Substitutions in a nanobody designed against GrpE

The starting design was a nanobody (VHH) modelled against the nucleotide exchange factor GrpE from the Bacteroidota/Chlorobiota group, with all three CDRs lying on a patch of helices and loops. Every structure and outcome here came from computational prediction of the interface, and none from an experiment.

Target sequence: MLEPNFKQYKPYFELLDQLFEIERKLENIEELNSIARNLNKMKDIFETNLFSSSTSSEIGFTYHNPIGESYNETRLDLEASIAGNSTENLIIKEVIKPIIRYKSGGSTLIARKGVVVVESKK

Starting nanobody: QLQLVETGGGLVKPGGSLRLSCVVSGFSVSYFRMAWVRQAPGKELEWVSDINYNGSTTYYADSVKGRFTISTDNAKNTLYLQMSSLKPEDTAVYYCARLGLSDPRKLVYWGQGTQVTVSS

Computed backbone of the complex, before any changes:
């Protein structure tokens, strides 16, 4: 089965990258509650309402921040650079781009791999 | 004034079930990623499960996957952990936590915890 052509959605991936950056910058701001509501509404629009105007097909996109998750070569959702010399117990230490997932009906696919730096947990 | 209050712990036999609750005041669980973490005697904190702000995506530690279910009730501003097929190694104090907006490893707030003991 061929994957959907995600090329046409590149501007939406760029918007999701900016939402991820805004979310990261807001991590330490004390008035976070009011801003979090607006951020969450934008995320919901991308996930469920992106093309809901007149078609029977519903598609959407989400992003996921994999910071702190374990990494190994069975992960197909990431492009990773290894920091240091050890390849054991790799943990995601830096996220350059989030994972972008495509949702269509009940199906979920990786629309764009996340870009990360991994390092041994020690 | 922010408060997270965990309840529902207790003594249960192996194979049994418990439902933990965390009643939150001072912020809405529907705006943030919420988590359960636990600490067994003499051990470090262990992440157990988390759920995103709208409840659509859940994650579980491998040690509890298939046995535990995280959920929220936004009307009651409450986070739940349904635990089944409990094992002695699940014995711990369980904490409800609010996680960072971007970094899900940051515990921003957490409660005083509730004790779960799984023993014959």
């Amino acid at each position: 089965m061929l994957e959907p052509n995600f090329k046409q959605y590149k501007p939406y991936f760029e918007l999701l990258d900016q939402l991820f950056e805004i979310e990261r910058k807001l991590e330490n701001i004390e008035e976070l509650n009011s801003i979090a509501r607006n951020l969450n509404k934008m995320k919901d629009i991308f996930e469920t309402n992106l093309f809901s105007s007149s078609t029977s097909s519903e598609i959407g996109f989400t992003y996921h921040n994999p910071i702190g998750e374990s990494y190994n070569e069975t992960r197909l959702d990431l492009e990773a650079s290894i920091a240091g010399n050890s390849t054991e117990n790799l943990i995601i230490k830096e996220v350059i781009k989030p994972i972008i997932r495509y949702k269509s009906g009940g199906s979920t696919l990786i629309a764009r791999k996340g870009v990360v730096v991994v390092e041994s947990k020690k | 004034q922010l408060q997270l209050v965990e309840t529902g712990g207790g003594l249960v036999k192996p194979g049994g079930s418990l439902r933990l609750s965390c009643v939150v005041s001072g912020f809405s669980v529907s705006y943030f990623r919420m988590a359960w973490v636990r600490q067994a005697p003499g051990k470090e904190l262990e992440w157990v499960s988390d759920i995103n702000y709208n409840g659509s995506t859940t994650y579980y530690a491998d040690s509890v996957k298939g046995r535990f279910t995280i959920s929220t009730d936004n009307a009651k501003n409450t986070l739940y952990l349904q635990m089944s097929s409990l094992k002695p190694e699940d014995t711990a104090v369980y904490y409800c936590a609010r996680l960072g907006l971007s970094d899900p490893r940051k515990l921003v707030y957490w409660g005083q915890g509730t004790q779960v003991t799984v023993s014959s």

Residues are numbered sequentially along each chain, not by an antibody scheme. In CDR1, Y31 and F32 rested on the target between L32 and N40, a largely helical stretch. In CDR2, Y53 and N54 hydrogen bonded to target D44 farther along that helix. CDR3 covered the target's helical E23, R24 and E27 and reached its loop residues N65, I67 and G68.

The first candidate, K106G in CDR3, came out behind the starting design in the prediction. The lysine had lain against target E27, and with glycine the nanobody could not be placed reliably. Losing a positive side chain beside a glutamate, or loosening the loop, may have been responsible.

S28T in CDR1 came out ahead and became the running best. Serine had made no lasting contact, whereas threonine hydrogen bonded to target N33 through both backbone and side chain. Threonine keeps the hydroxyl and adds a methyl branch, which probably helped hold it toward the asparagine.
 
Figures aside, the comparison for each later candidate was likewise the running best.

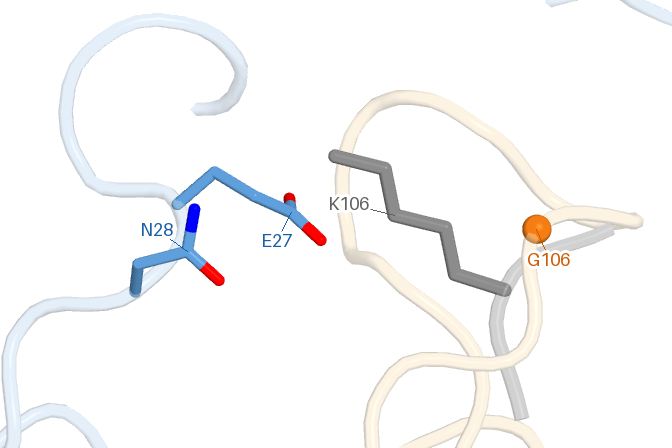
K106G is shown near target E27 and N28, with the old side chain gray, the new one orange and target residues blue. Here and below, any dashes link polar atoms that lie close in one sampled model; the description keeps to bonds found in a majority of the models.



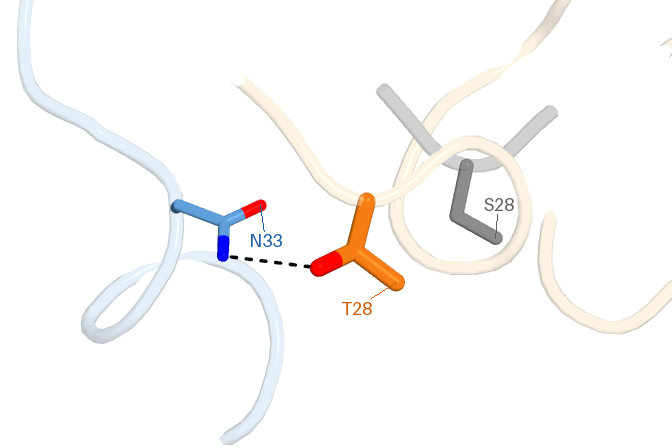
S28T is shown beside target N33.

Y31F in CDR1 finished about level with the running best and was not kept. Phenylalanine lay against target N33 and R37 as tyrosine had, and the backbone hydrogen bond to target N40 persisted. The tyrosine hydroxyl therefore appeared to contribute little.

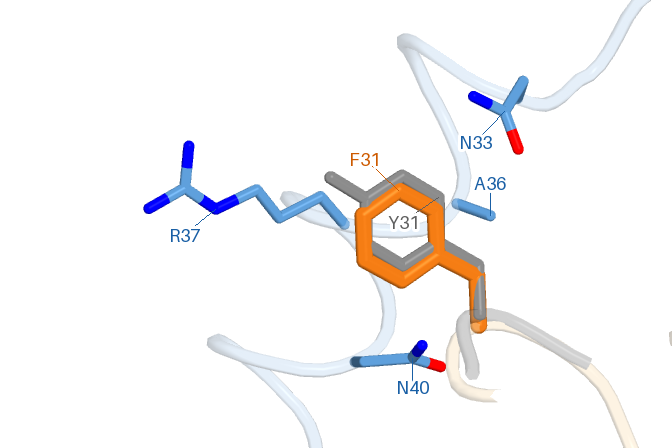
Y31F is shown with target N33, A36, R37 and N40.

A candidate combining T28D in CDR1 with S102G, R105S and L107S in CDR3 fell far behind. Beforehand, T28 had bonded to target N33, and R105 to the backbone of target G68. S102 had sat against target E23 and R24 while bonding to E27 and N65, and binder L107 had no consistent partner. The variant had no dependable placement, and the loss could not be assigned to any one substitution.

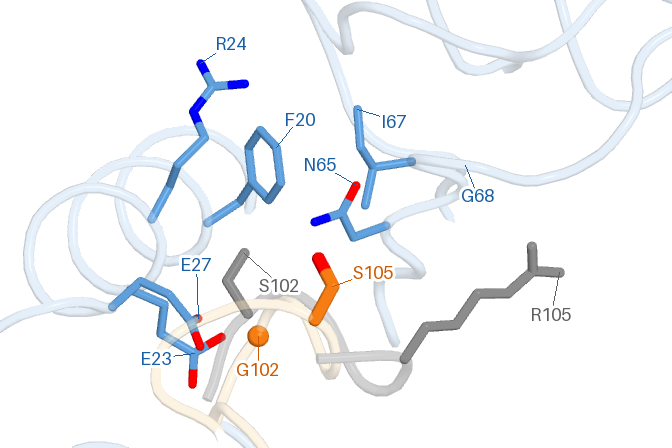
S102G and R105S are overlaid on the earlier design's pose, near target E23, R24, E27, N65 and G68.

F32R in CDR1 also came out far behind in the prediction. The ring had rested on target L32, N33 and A36, and with arginine no convincing complex emerged. This partly nonpolar patch probably suited an aromatic ring much better than a charged group that is costly to remove from water.

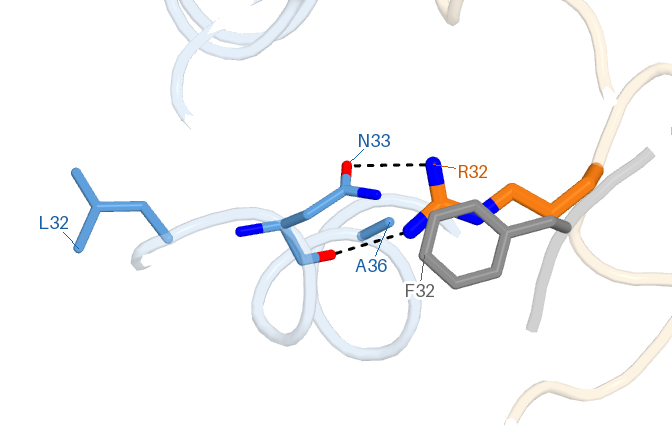
F32R is shown against target L32, N33 and A36.

With R105K in CDR3, the prediction was essentially unchanged, so arginine stayed. Lysine still touched target G68 but lacked arginine's hydrogen bond to its backbone, suggesting that this bond mattered little.

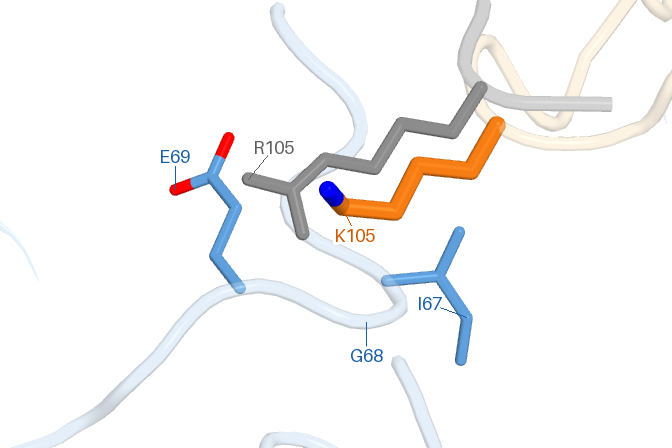
R105K is shown beside target I67, G68 and E69.

K106R, at the neighbouring position, roughly tied with the running best and was not carried forward. Arginine kept lysine's contact with target E27 and its hydrogen bond to target N28, and added a salt bridge to E27 and a bond to that residue's backbone. The contacts did not explain why these additions brought no gain.

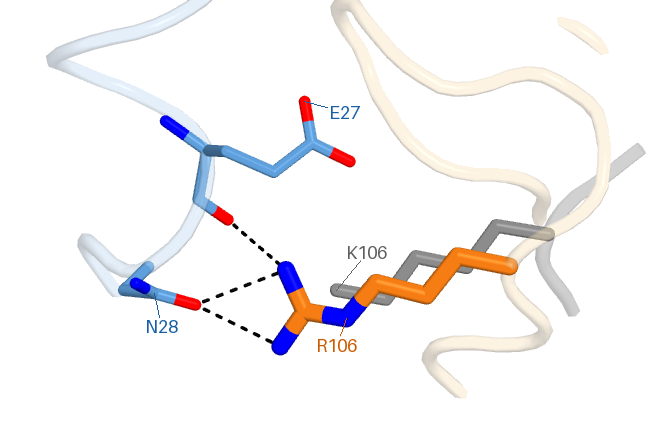
K106R is shown with target E27 and N28.

L101R in CDR3 came out ahead and joined S28T in the running best. Leucine had touched target E23 and bonded to E27 through its backbone. Arginine kept both interactions, formed salt bridges with target E23 and E31, lay against L39 and hydrogen bonded to N40. Pairing with the glutamates presumably outweighed the nearby positive charge of target K43. Elsewhere, binder F32 shifted from target L32 and N33 to E31, binder R105 reached target I67, and binder Y109 bonded to target E30, while binder K106 lost its bond to target N28.

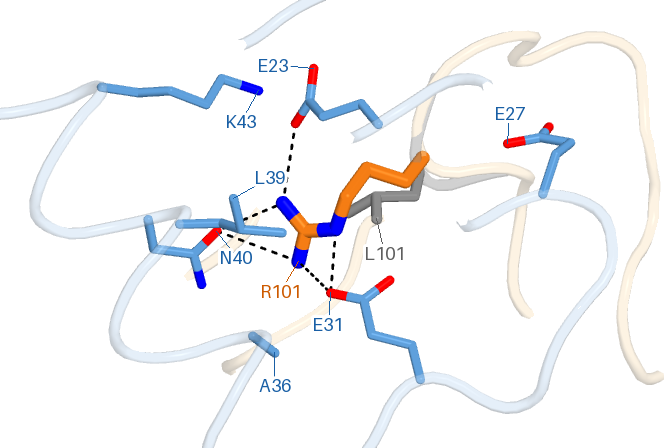
L101R is shown among target E23, E27, E31, L39, N40 and K43.

S102N in CDR3 came out behind this new running best. Asparagine retained serine's contacts with target E23, R24, E27 and N65, and also touched target F20 and bonded to its backbone, but binder R105 lost contact with target I67. The larger side chain may have displaced the loop, although the contacts alone gave no clear reason for the loss.

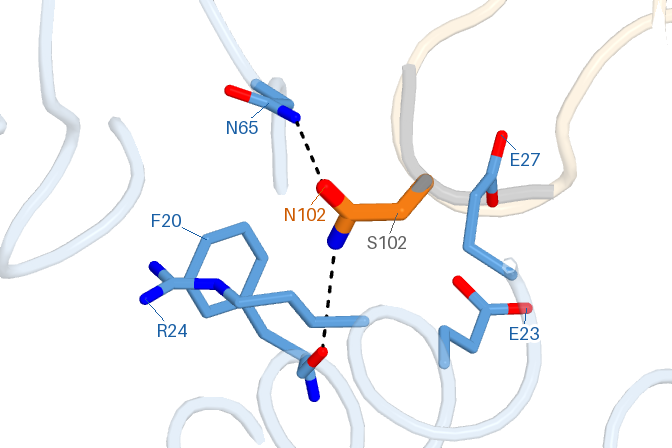
S102N is shown with target F20, E23, R24, E27 and N65.

S102D, at the same position, ended far behind. Aspartate put a negative charge close to target E23, and the backbone bond to target N65 disappeared. Binder D103 also lost its backbone bond to target E27, and binder R105 left target I67 and G68. Charge repulsion probably disturbed this part of CDR3, which would explain why aspartate fared worse than the similarly sized asparagine.

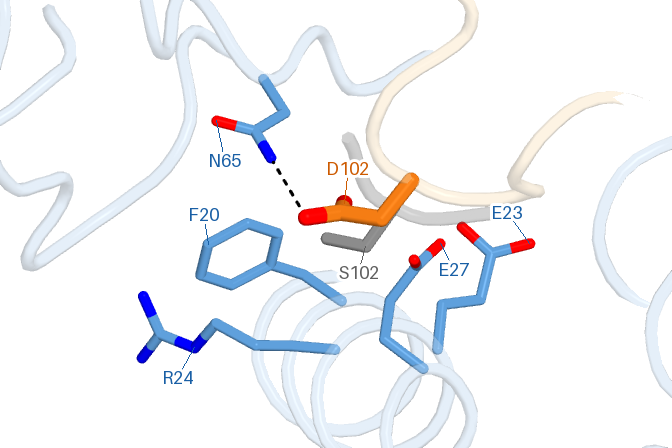
S102D is shown near target F20, E23, R24, E27 and N65.

Together, T28S in CDR1 and L99A, R101L and D103N in CDR3 came out behind in the prediction. S28 gave up the bonds to target N33. L101 lay against target E23, L26 and L32 without arginine's salt bridges. Position 99 had no stable contact either way, and N103 kept aspartate's contacts. Binder Y31 gained a bond to target R37, while binder F32 returned to its earlier partners. Reversing both earlier gains was the likeliest cause, though this candidate did not separate the effects.

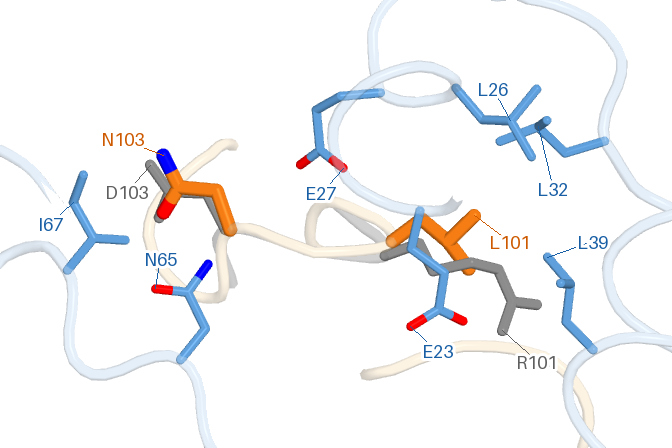
R101L and D103N are shown with target E23, L26, E27, L32 and I67.

D103H in CDR3 likewise trailed the running best. Histidine still touched target I67 but lost the backbone hydrogen bond to target E27. Binder S102 came away from target E23, and binder R105 from target I67 and G68, suggesting that the bulky ring unseated its neighbours.

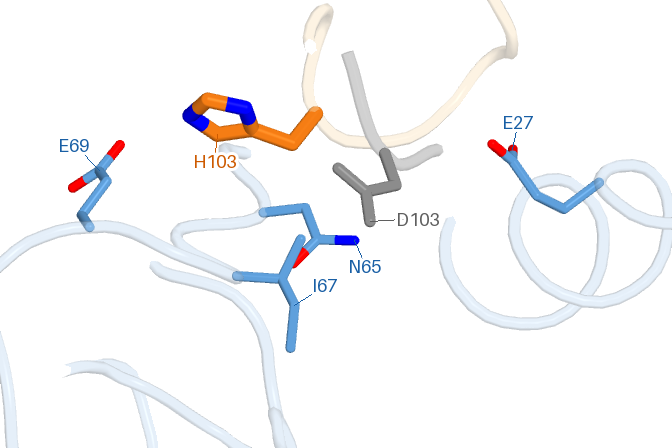
D103H is shown beside target E27, N65, I67 and E69.

Y53S in CDR2 came out far behind. Tyrosine had lain across target N40 and D44 and hydrogen bonded to D44, whereas the serine variant could not be positioned with confidence. Serine also has a hydroxyl, but it was probably too short to replace either the bond or the ring's contact surface.

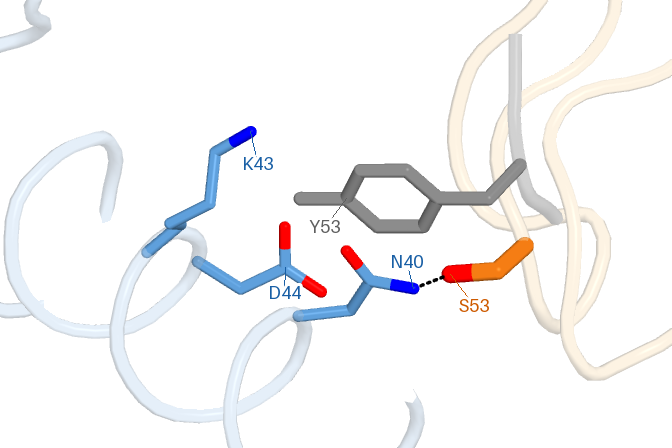
Y53S is shown with target N40, K43 and D44.

A candidate carrying L99A, R101L, D103S and K106G, all in CDR3, also finished far behind. It yielded no reliable complex. The replaced residues had supplied the salt bridges to target E23 and E31 and contacts with target E27 and I67. Leucine at 101 and glycine at 106 had each been the poorer option in single substitutions, so both plausibly contributed, but their shares were unknown.

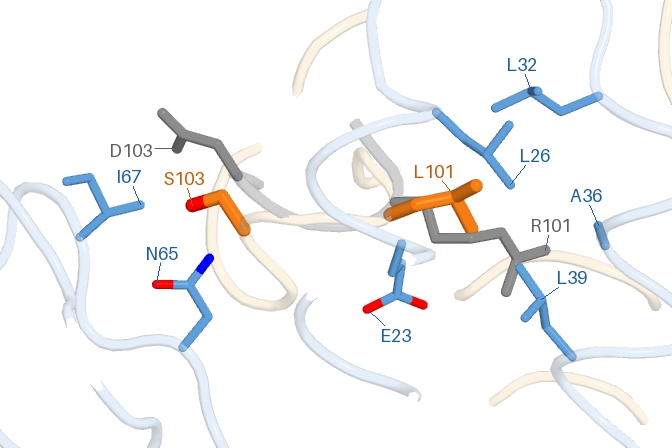
R101L and D103S are overlaid on the earlier design's pose, near target E23, L26, L32, N65 and I67.

The combination of Y31L in CDR1, T57S in CDR2, and D103N and Y109F in CDR3 came out ahead and became the running best. L31 kept tyrosine's contacts with target N33, R37 and N40 and added target A36, a natural partner for a nonpolar side chain. N103 preserved the contacts with target E27 and I67, and position 57 still made no regular contact. F109 lost tyrosine's hold on target E30, which binder framework residue L2 now touched, and binder R105 left target I67. A closer fit at 31 or less negative charge near target E27 may have helped, but no substitution was tested alone.

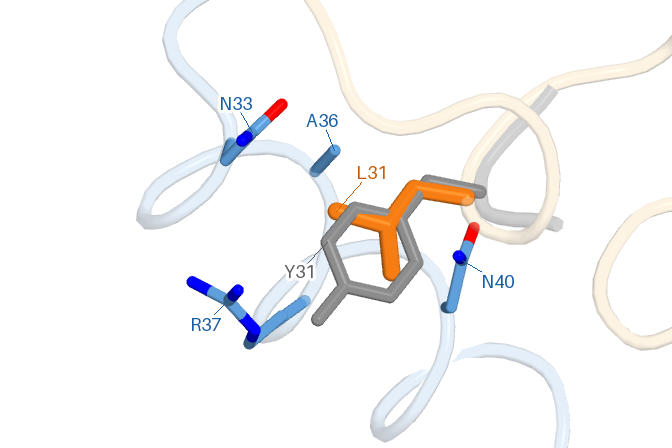
Y31L is shown against target N33, A36, R37 and N40.

That candidate was the best overall, carrying S28T, Y31L, T57S, L101R, D103N and Y109F. It came out far ahead of the starting design in the prediction, with moderate confidence in its modelled interface.

Final nanobody: QLQLVETGGGLVKPGGSLRLSCVVSGFTVSLFRMAWVRQAPGKELEWVSDINYNGSSTYYADSVKGRFTISTDNAKNTLYLQMSSLKPEDTAVYYCARLGRSNPRKLVFWGQGTQVTVSS

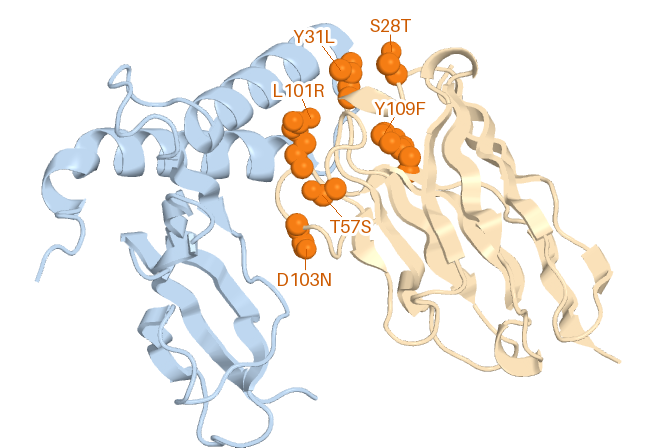
The final complex is shown with the target pale blue, the binder pale orange and side chains that differ from the start as orange spheres.

Against this target, the predictions favored a binder with arginine at 101 to pair with target E23 and E31, and threonine at 28 to bond with target N33. They also favored phenylalanine at 32 against target A36, tyrosine at 53 to reach target D44, and a small serine at 102 beside target E23, E27 and N65. Binder position 103 accommodated aspartate or asparagine, both of which kept the backbone bond to target E27. Position 31 accommodated an aromatic residue or leucine, and 105 and 106 took lysine or arginine. The predictions argued against a larger or, especially, acidic residue at 102, histidine at 103, arginine at 32, serine at 53 and glycine at 106.